# Side-chain swaps in a minibinder against a DUF1871 family protein

The starting design was a 94-residue minibinder that rested its second and third helices against a DUF1871 family protein from Acidobacteriaceae.

Target sequence: MDIRYPVMPKEESREVRRAIRKIFIEVWDPIGVMADPEWPRDEYDSYIGEVFELLVSNASTEELMDYLFEVVNERMGMSPPHGREDMKSTAEALKQLVVI

Starting design: QKELLKRLKELKETLAVILDLVENAEEFFGSAEEMREVVKKLMGQFNKGYRDLLKAVINQGSAEAKQIREDLKELSKQLRAIEAEFQIKLKEMQ

Folding the sequences together gives this model.
């Protein structure tokens, strides 16, 4: 009996990361490039890792909004037009993901 | 027509300024806060021009429009690399 590791952690991690990417494309997309179907789907991939860590640590919706807005404001310079409250729908969608 | 290429050139110039400021941050800024304010403003200007130019060319089928879209994708990749350097420099200056 060898249960040091959770059941299928690598497969579940990849599935969660793919779900985060989908949410970034469909809900977040703060730059607005995802309306172009030829645009690389990996545009926001550099932010997936931190969101994954926040979800694994059971971060609140407010903590997720803080991070998403930090990216928009500090790294993308997209504040304005984006405010912190604009991150709520994305944070709510992320909190719906099942992370074990 | 030549307006689209001018806008592309302006984006390339803005990105070059951002890179120069980030790479030489100690020469340009007395504090991390000053650097953050200036670089963030320029990134915002870049991203706005980038979105506007992409909208202008997204539905055009000409070889010029296709090349501009390819250039925009490359500039986006370069900005992401600069963003990573920016965060490192911010930590170093704090």
């Amino acid at each position: 009996m060898d249960i040091r590791y959770p059941v299928m952690p690598k497969e579940e991690s990849r599935e969660v990361r793919r779900a985060i990417r989908k949410i970034f494309i469909e809900v977040w997309d703060p730059i607005g490039v995802m309306a172009d179907p030829e645009w690389p789907r990996d545009e926001y991939d550099s932010y997936i890792g931190e969101v994954f860590e926040l979800l694994v640590s059971n971060a609140s919706t407010e903590e997720l909004m803080d991070y998403l807005f930090e990216v928009v404001n500090e790294r993308m310079g997209m504040s304005p037009p984006h405010g912190r409250e604009d991150m709520k729908s994305t944070a709510e969608a992320l909190k719906q993901l099942v992370v074990i | 027509q030549k307006e689209l290429l001018k806008r592309l050139k302006e984006l390339k110039e803005t990105l070059a300024v951002i890179l120069d400021l980030v790479e030489n941050a100690e020469e340009f800024f007395g504090s991390a806060e000053e650097m953050r304010e200036v670089v963030k403003k320029l990134m915002g200007q870049f991203n706005k021009g980038y979105r506007d130019l992409l909208k202008a060319v997204i539905n055009q089928g000409s070889a010029e429009a296709k090349q501009i879209r390819e250039d925009l994708k490359e500039l986006s990749k370069q900005l992401r690399a600069i963003e990573a350097e920016f965060q490192i420099k911010l930590k170093e200056m704090q």

Along binder helix 2, R36 and K40 met target E74, N47 hydrogen-bonded to the backbone of target M76, and I58 lay against target D36. Between them, binder Y50, R51 and L54 covered a hydrophobic patch formed by target I31, V33 and W39. On helix 3, K73 leaned on target W39 and P40, S76 and R80 engaged target E43, and E83 and Q87 together addressed target Y47 and R75.

All structures and outcomes here came from computation, and none was measured experimentally. Each variant was built on and compared with the incumbent, the best design up to that point.

## Q67E

With Q67E on helix 3, predicted binding was weaker. The glutamine had made no consistent contact with the target, and the glutamate variant could not be placed with confidence, so the contacts left this result unexplained.

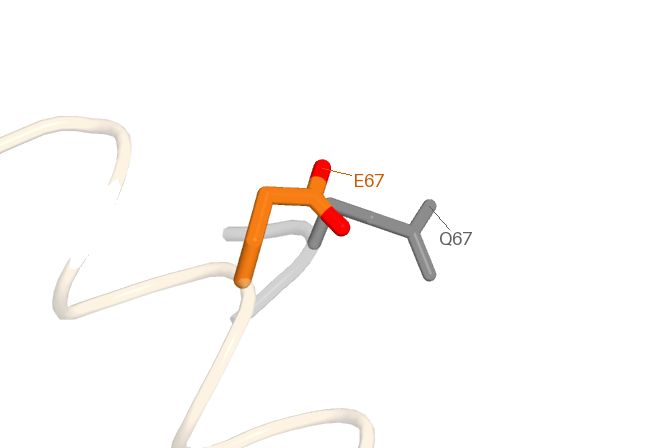
Binder swap Q67E, with the old side chain gray and the new one orange; target residues, blue in close-ups, are too distant to appear here. Each close-up shows one of several predicted models, with close polar atoms joined by dashes; the text follows the consensus of the predictions, so the two can differ.

## R80V

R80V scored below the incumbent. Binder R80 had formed a salt bridge with target E43, and the valine variant had no reliable binding geometry. A short, uncharged side chain presumably could replace neither the reach nor the charge of arginine.

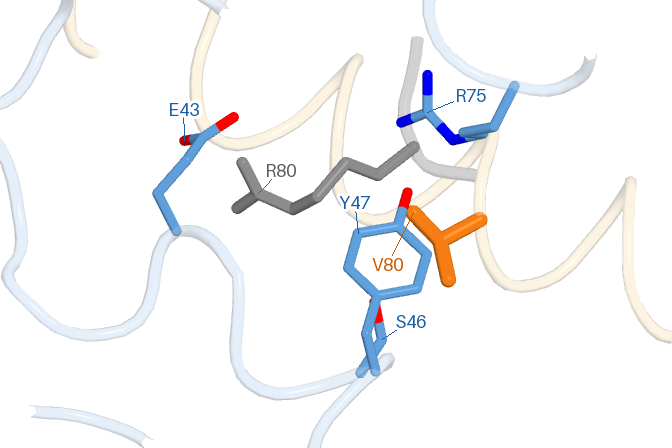
R80V beside target E43, S46, Y47 and R75.

## R80W + E83V

The pair R80W + E83V ranked lower. It removed both the salt bridge to target E43 and the hydrogen bond from binder E83 to target Y47, and the modelled complex became uncertain. Either loss might have been responsible.

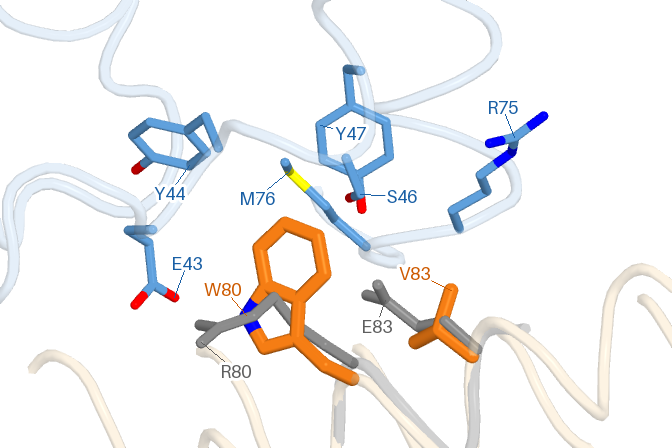
R80W + E83V laid onto the earlier pose, with target E43, Y44, S46, Y47, R75 and M76.

## I58M

I58M was predicted to be damaging. On helix 2, isoleucine had rested against target D36, whereas methionine gave no dependable placement. The longer, more flexible chain may have fitted poorly beside that target loop.

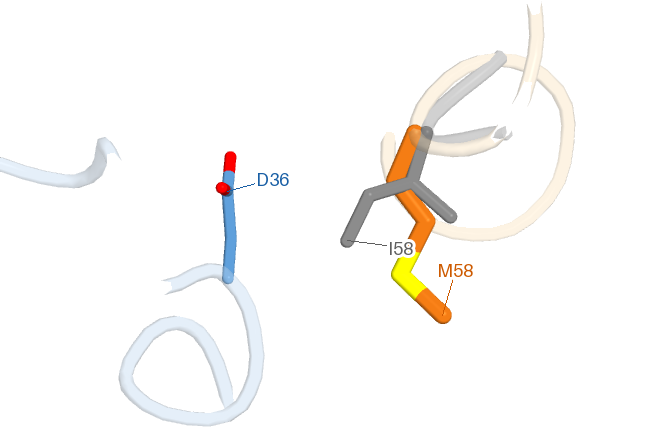
I58M superimposed on the earlier pose, with target D36.

## R80Y

By the model, R80Y made the design less likely to bind. The ion pair with target E43 was forfeited, and no convincing arrangement emerged. Tyrosine can donate a hydrogen bond, but its neutral ring was apparently no substitute for a positive charge.

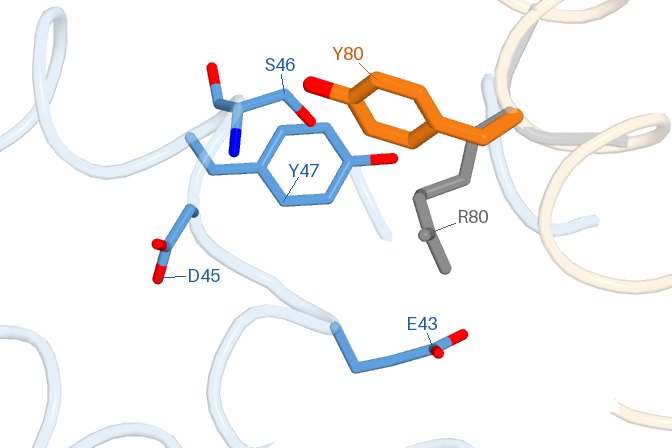
R80Y laid onto the earlier pose, with target E43, D45, S46 and Y47.

## G44N + R80N

Together, G44N + R80N ranked below the incumbent. Binder G44 had only grazed target M76 and G77, while R80 had paired with target E43; the variant's own contacts were uncertain. Crowding at position 44 and lost charge at position 80 were both plausible causes, but could not be separated.

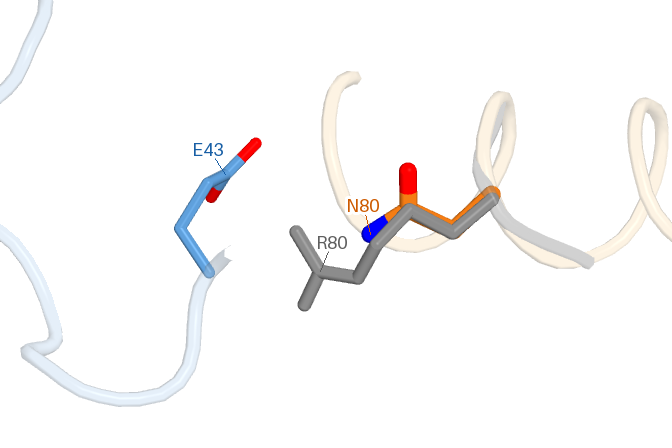
R80N overlaid on the earlier pose, with target E43.

## E83L

Predicted binding weakened with E83L. The glutamate had hydrogen-bonded to target Y47 and lain against target R75, and the model could not settle the leucine variant on the target. Leucine has no hydrogen-bond acceptor, which probably mattered in this polar setting.

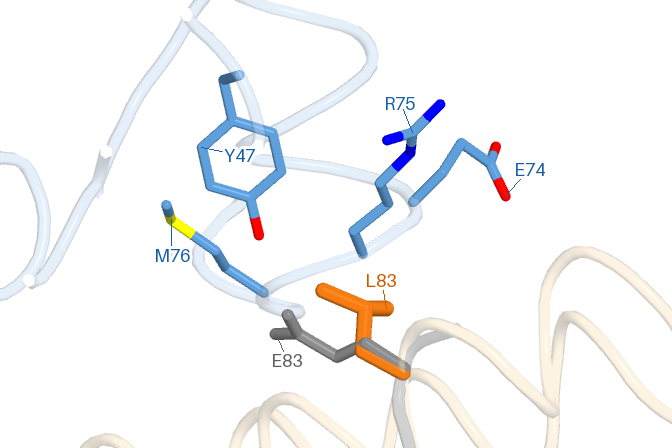
E83L laid onto the earlier pose, with target Y47, E74, R75 and M76.

## E83T

E83T also scored below the incumbent, with no trustworthy pose. Threonine is polar, but it may have been too short to reach target Y47 as glutamate had, and it offered no negative charge near target R75.

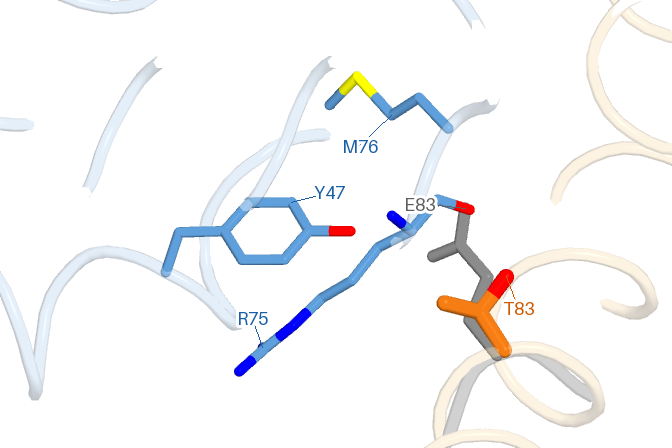
E83T superimposed on the earlier pose, with target Y47, R75 and M76.

## N47A + K73R

The combination N47A + K73R ranked lower, leaving the starting design as the incumbent. Alanine removed the amide that had bonded to the backbone of target M76, while arginine put a broader tip where lysine had touched target W39 and P40. The variant's placement was uncertain, and neither swap could be blamed individually.

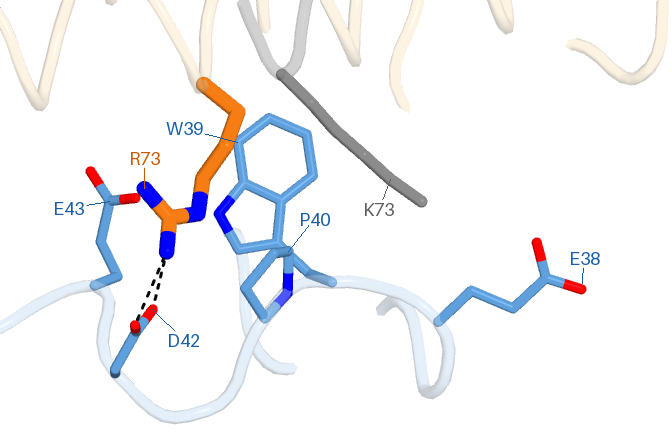
K73R beside target E38, W39, P40, D42 and E43.

## I58V

I58V scored far above the incumbent and was carried forward. Valine lay against target D36 as isoleucine had, and the gains appeared further along helix 2. Binder G44 formed a backbone-to-backbone hydrogen bond with target M76, and binder K48 met target M78 and bonded to the backbone of target P80. Trimming one carbon may have let the helix seat more closely, a reading consistent with the lower rank of the longer methionine.

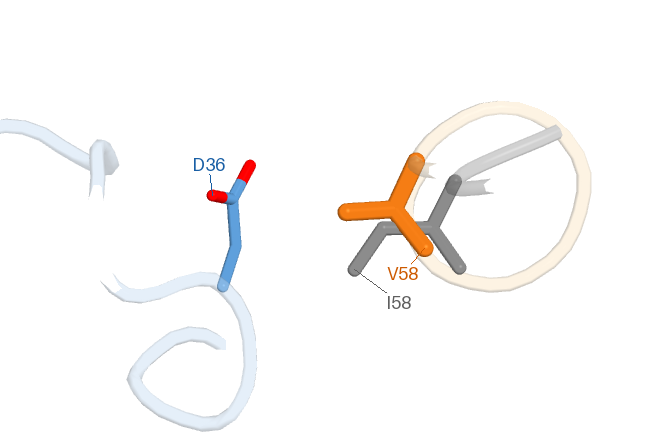
I58V beside target D36.

## M43V + Y50W

On the I58V background, M43V + Y50W ranked far lower. Binder M43 had touched target M76, and Y50 had covered target I31, V33, W39 and E43, hydrogen-bonding to the last two. The variant lacked a credible docked structure. Valine may have left a gap, or tryptophan may have overfilled the patch, but neither swap was tested alone.

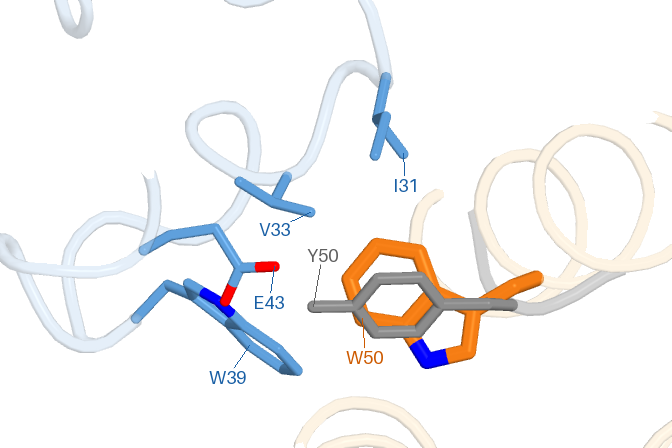
Y50W beside target I31, V33, W39 and E43.

## Q87D

Q87D gave weaker predicted binding. Both glutamine and aspartate lay against target R75, so the contacts offered no clear explanation. Placing an acid beside that arginine did not produce a salt bridge in the model.

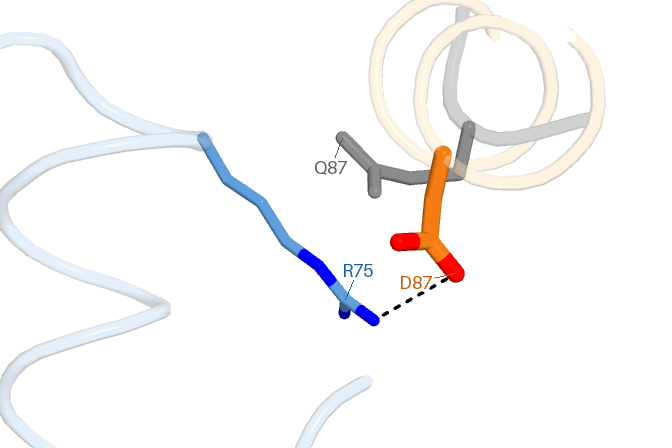
Q87D beside target R75.

## L72W

L72W was predicted to be strongly damaging. Like leucine, tryptophan met target W39 from helix 3, but binder K73 lost its own contact with W39, while binder R69 came to lie against target E38. The larger ring may have disturbed the fit around the target tryptophan more than the added contact could repay.

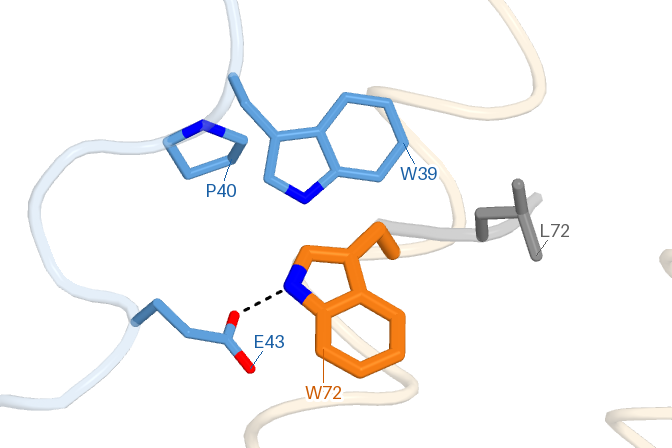
L72W beside target W39, P40 and E43.

## N47M

N47M left the design far less likely to bind, by the model. Asparagine had sat against target I31 and M78 while hydrogen-bonding to the backbone of target M76, and the methionine variant could not be positioned reliably. Although the neighbours were hydrophobic, the site seemed to need a polar group for that backbone, which neither methionine nor the earlier alanine supplied.

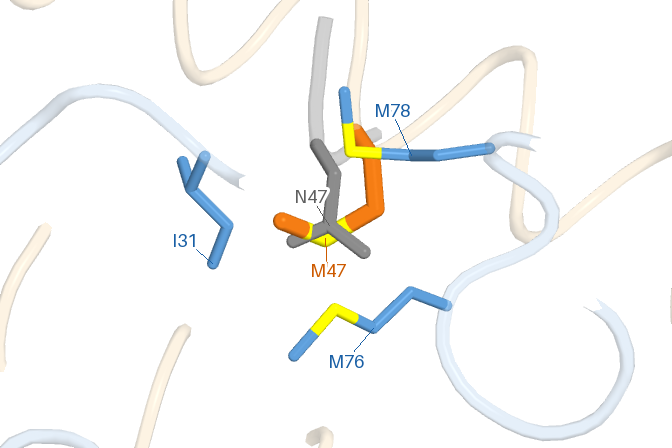
N47M beside target I31, M76 and M78.

## V58R + E83W

V58R + E83W scored far below the incumbent. A long arginine replaced the compact valine beside target D36, and tryptophan replaced the glutamate that engaged target Y47 and R75. No well-defined complex resulted. Earlier variants made both swaps suspect, and any attraction between arginine and target D36 was evidently not enough to rescue the pair.

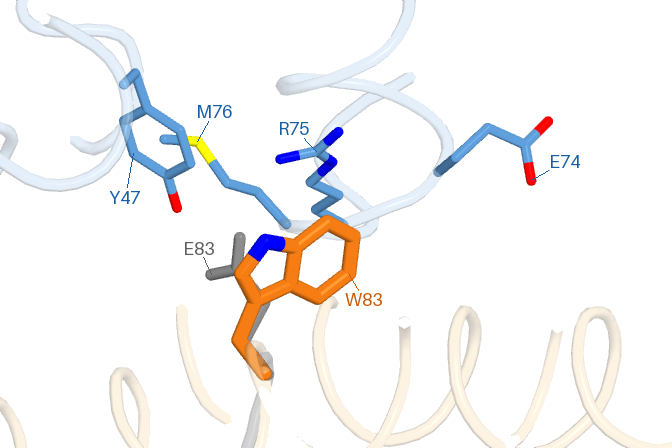
E83W laid onto the earlier pose, with target Y47, E74, R75 and M76.

## R69H

R69H was predicted to be advantageous and joined I58V in the incumbent. On helix 3, the salt bridge from arginine to target D36 became a hydrogen bond from histidine. Binder K73 gained a hydrogen bond to the backbone of target E38, while binder Y50 lost its hydrogen bond to target W39 and its packing against target E43. The shorter side chain perhaps let the target loop settle differently, although this mixed exchange pointed to no single cause.

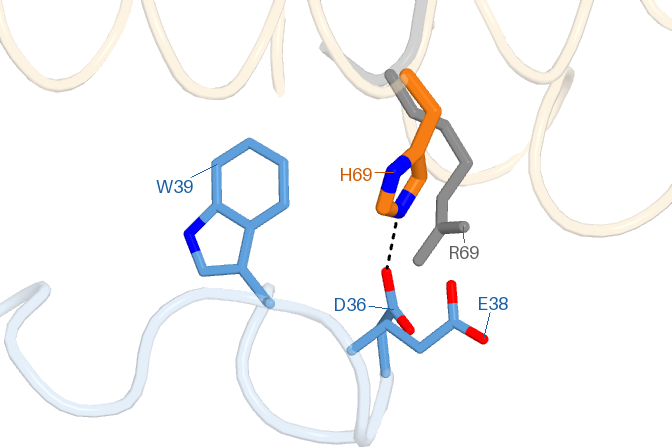
R69H beside target D36, E38 and W39.

## Y50L + H69R

Y50L + H69R ranked higher and became the incumbent. Tyrosine had spanned target I31, V33 and W39 and hydrogen-bonded to target E43, whereas leucine touched only V33. The restored R69 formed salt bridges with target D36 and E38, binder L54 gained contact with target D36, and binder K73 lost its bond to the backbone of target E38.

Because H69R undid the previous swap, this variant differed from the lower-ranked I58V design only by Y50L. Leucine was therefore favored over tyrosine when arginine occupied position 69, possibly because its smaller size let neighbouring side chains approach the target's acidic loop.

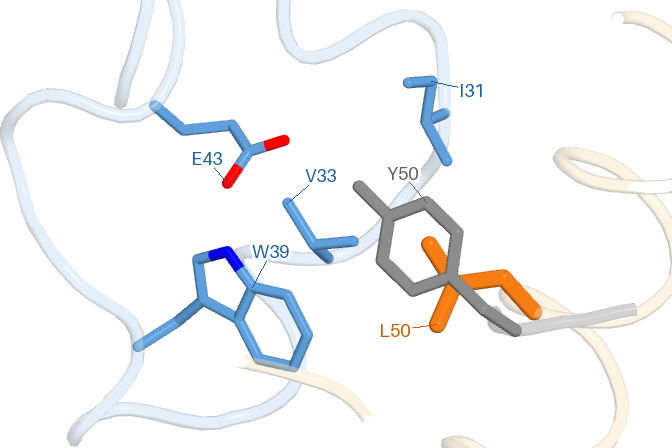
Y50L beside target I31, V33, W39 and E43.

## Y50L + I58V and the preferences of the target

The best design overall carried Y50L + I58V. It ranked far above the start, and its interface was predicted with confidence.

Final design: QKELLKRLKELKETLAVILDLVENAEEFFGSAEEMREVVKKLMGQFNKGLRDLLKAVVNQGSAEAKQIREDLKELSKQLRAIEAEFQIKLKEMQ

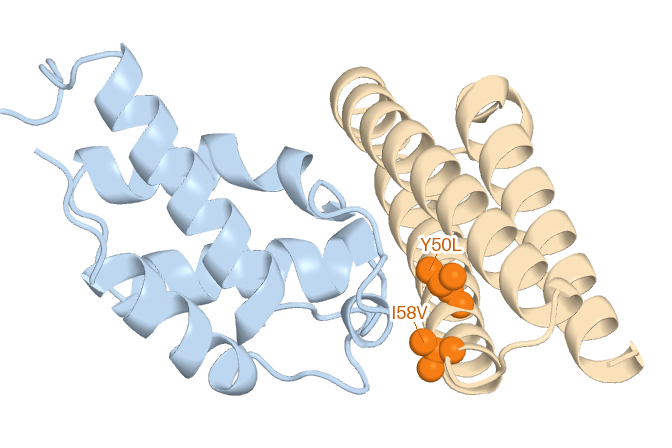
The whole final complex, with the target pale blue, the binder pale orange and the side chains changed by Y50L + I58V as orange spheres.

On binder helix 2, the predictions favored modest aliphatic side chains: valine at 58 against target D36, and leucine at 50 against target V33, with R51 and L54 completing the cover over target I31, V33 and W39. They also favored keeping asparagine at 47, which joined G44 and K48 in hydrogen-bonding to the target backbone at M76 and P80.

On helix 3, the predictions favored arginine at 80 opposite target E43, glutamate at 83 beside target Y47 and R75, glutamine over aspartate at 87, and leucine over tryptophan at 72 against target W39. Position 69 engaged target D36 through either histidine or arginine; histidine ranked higher alongside binder Y50, and only arginine was examined alongside L50.

By the model, the changes to avoid were removing the charge at binder 80 or 83, giving up the amide at 47, and adding length or bulk at 58 or 72. The favored binder kept its specific polar partners and presented compact hydrophobic side chains to the target stretch from V33 to W39.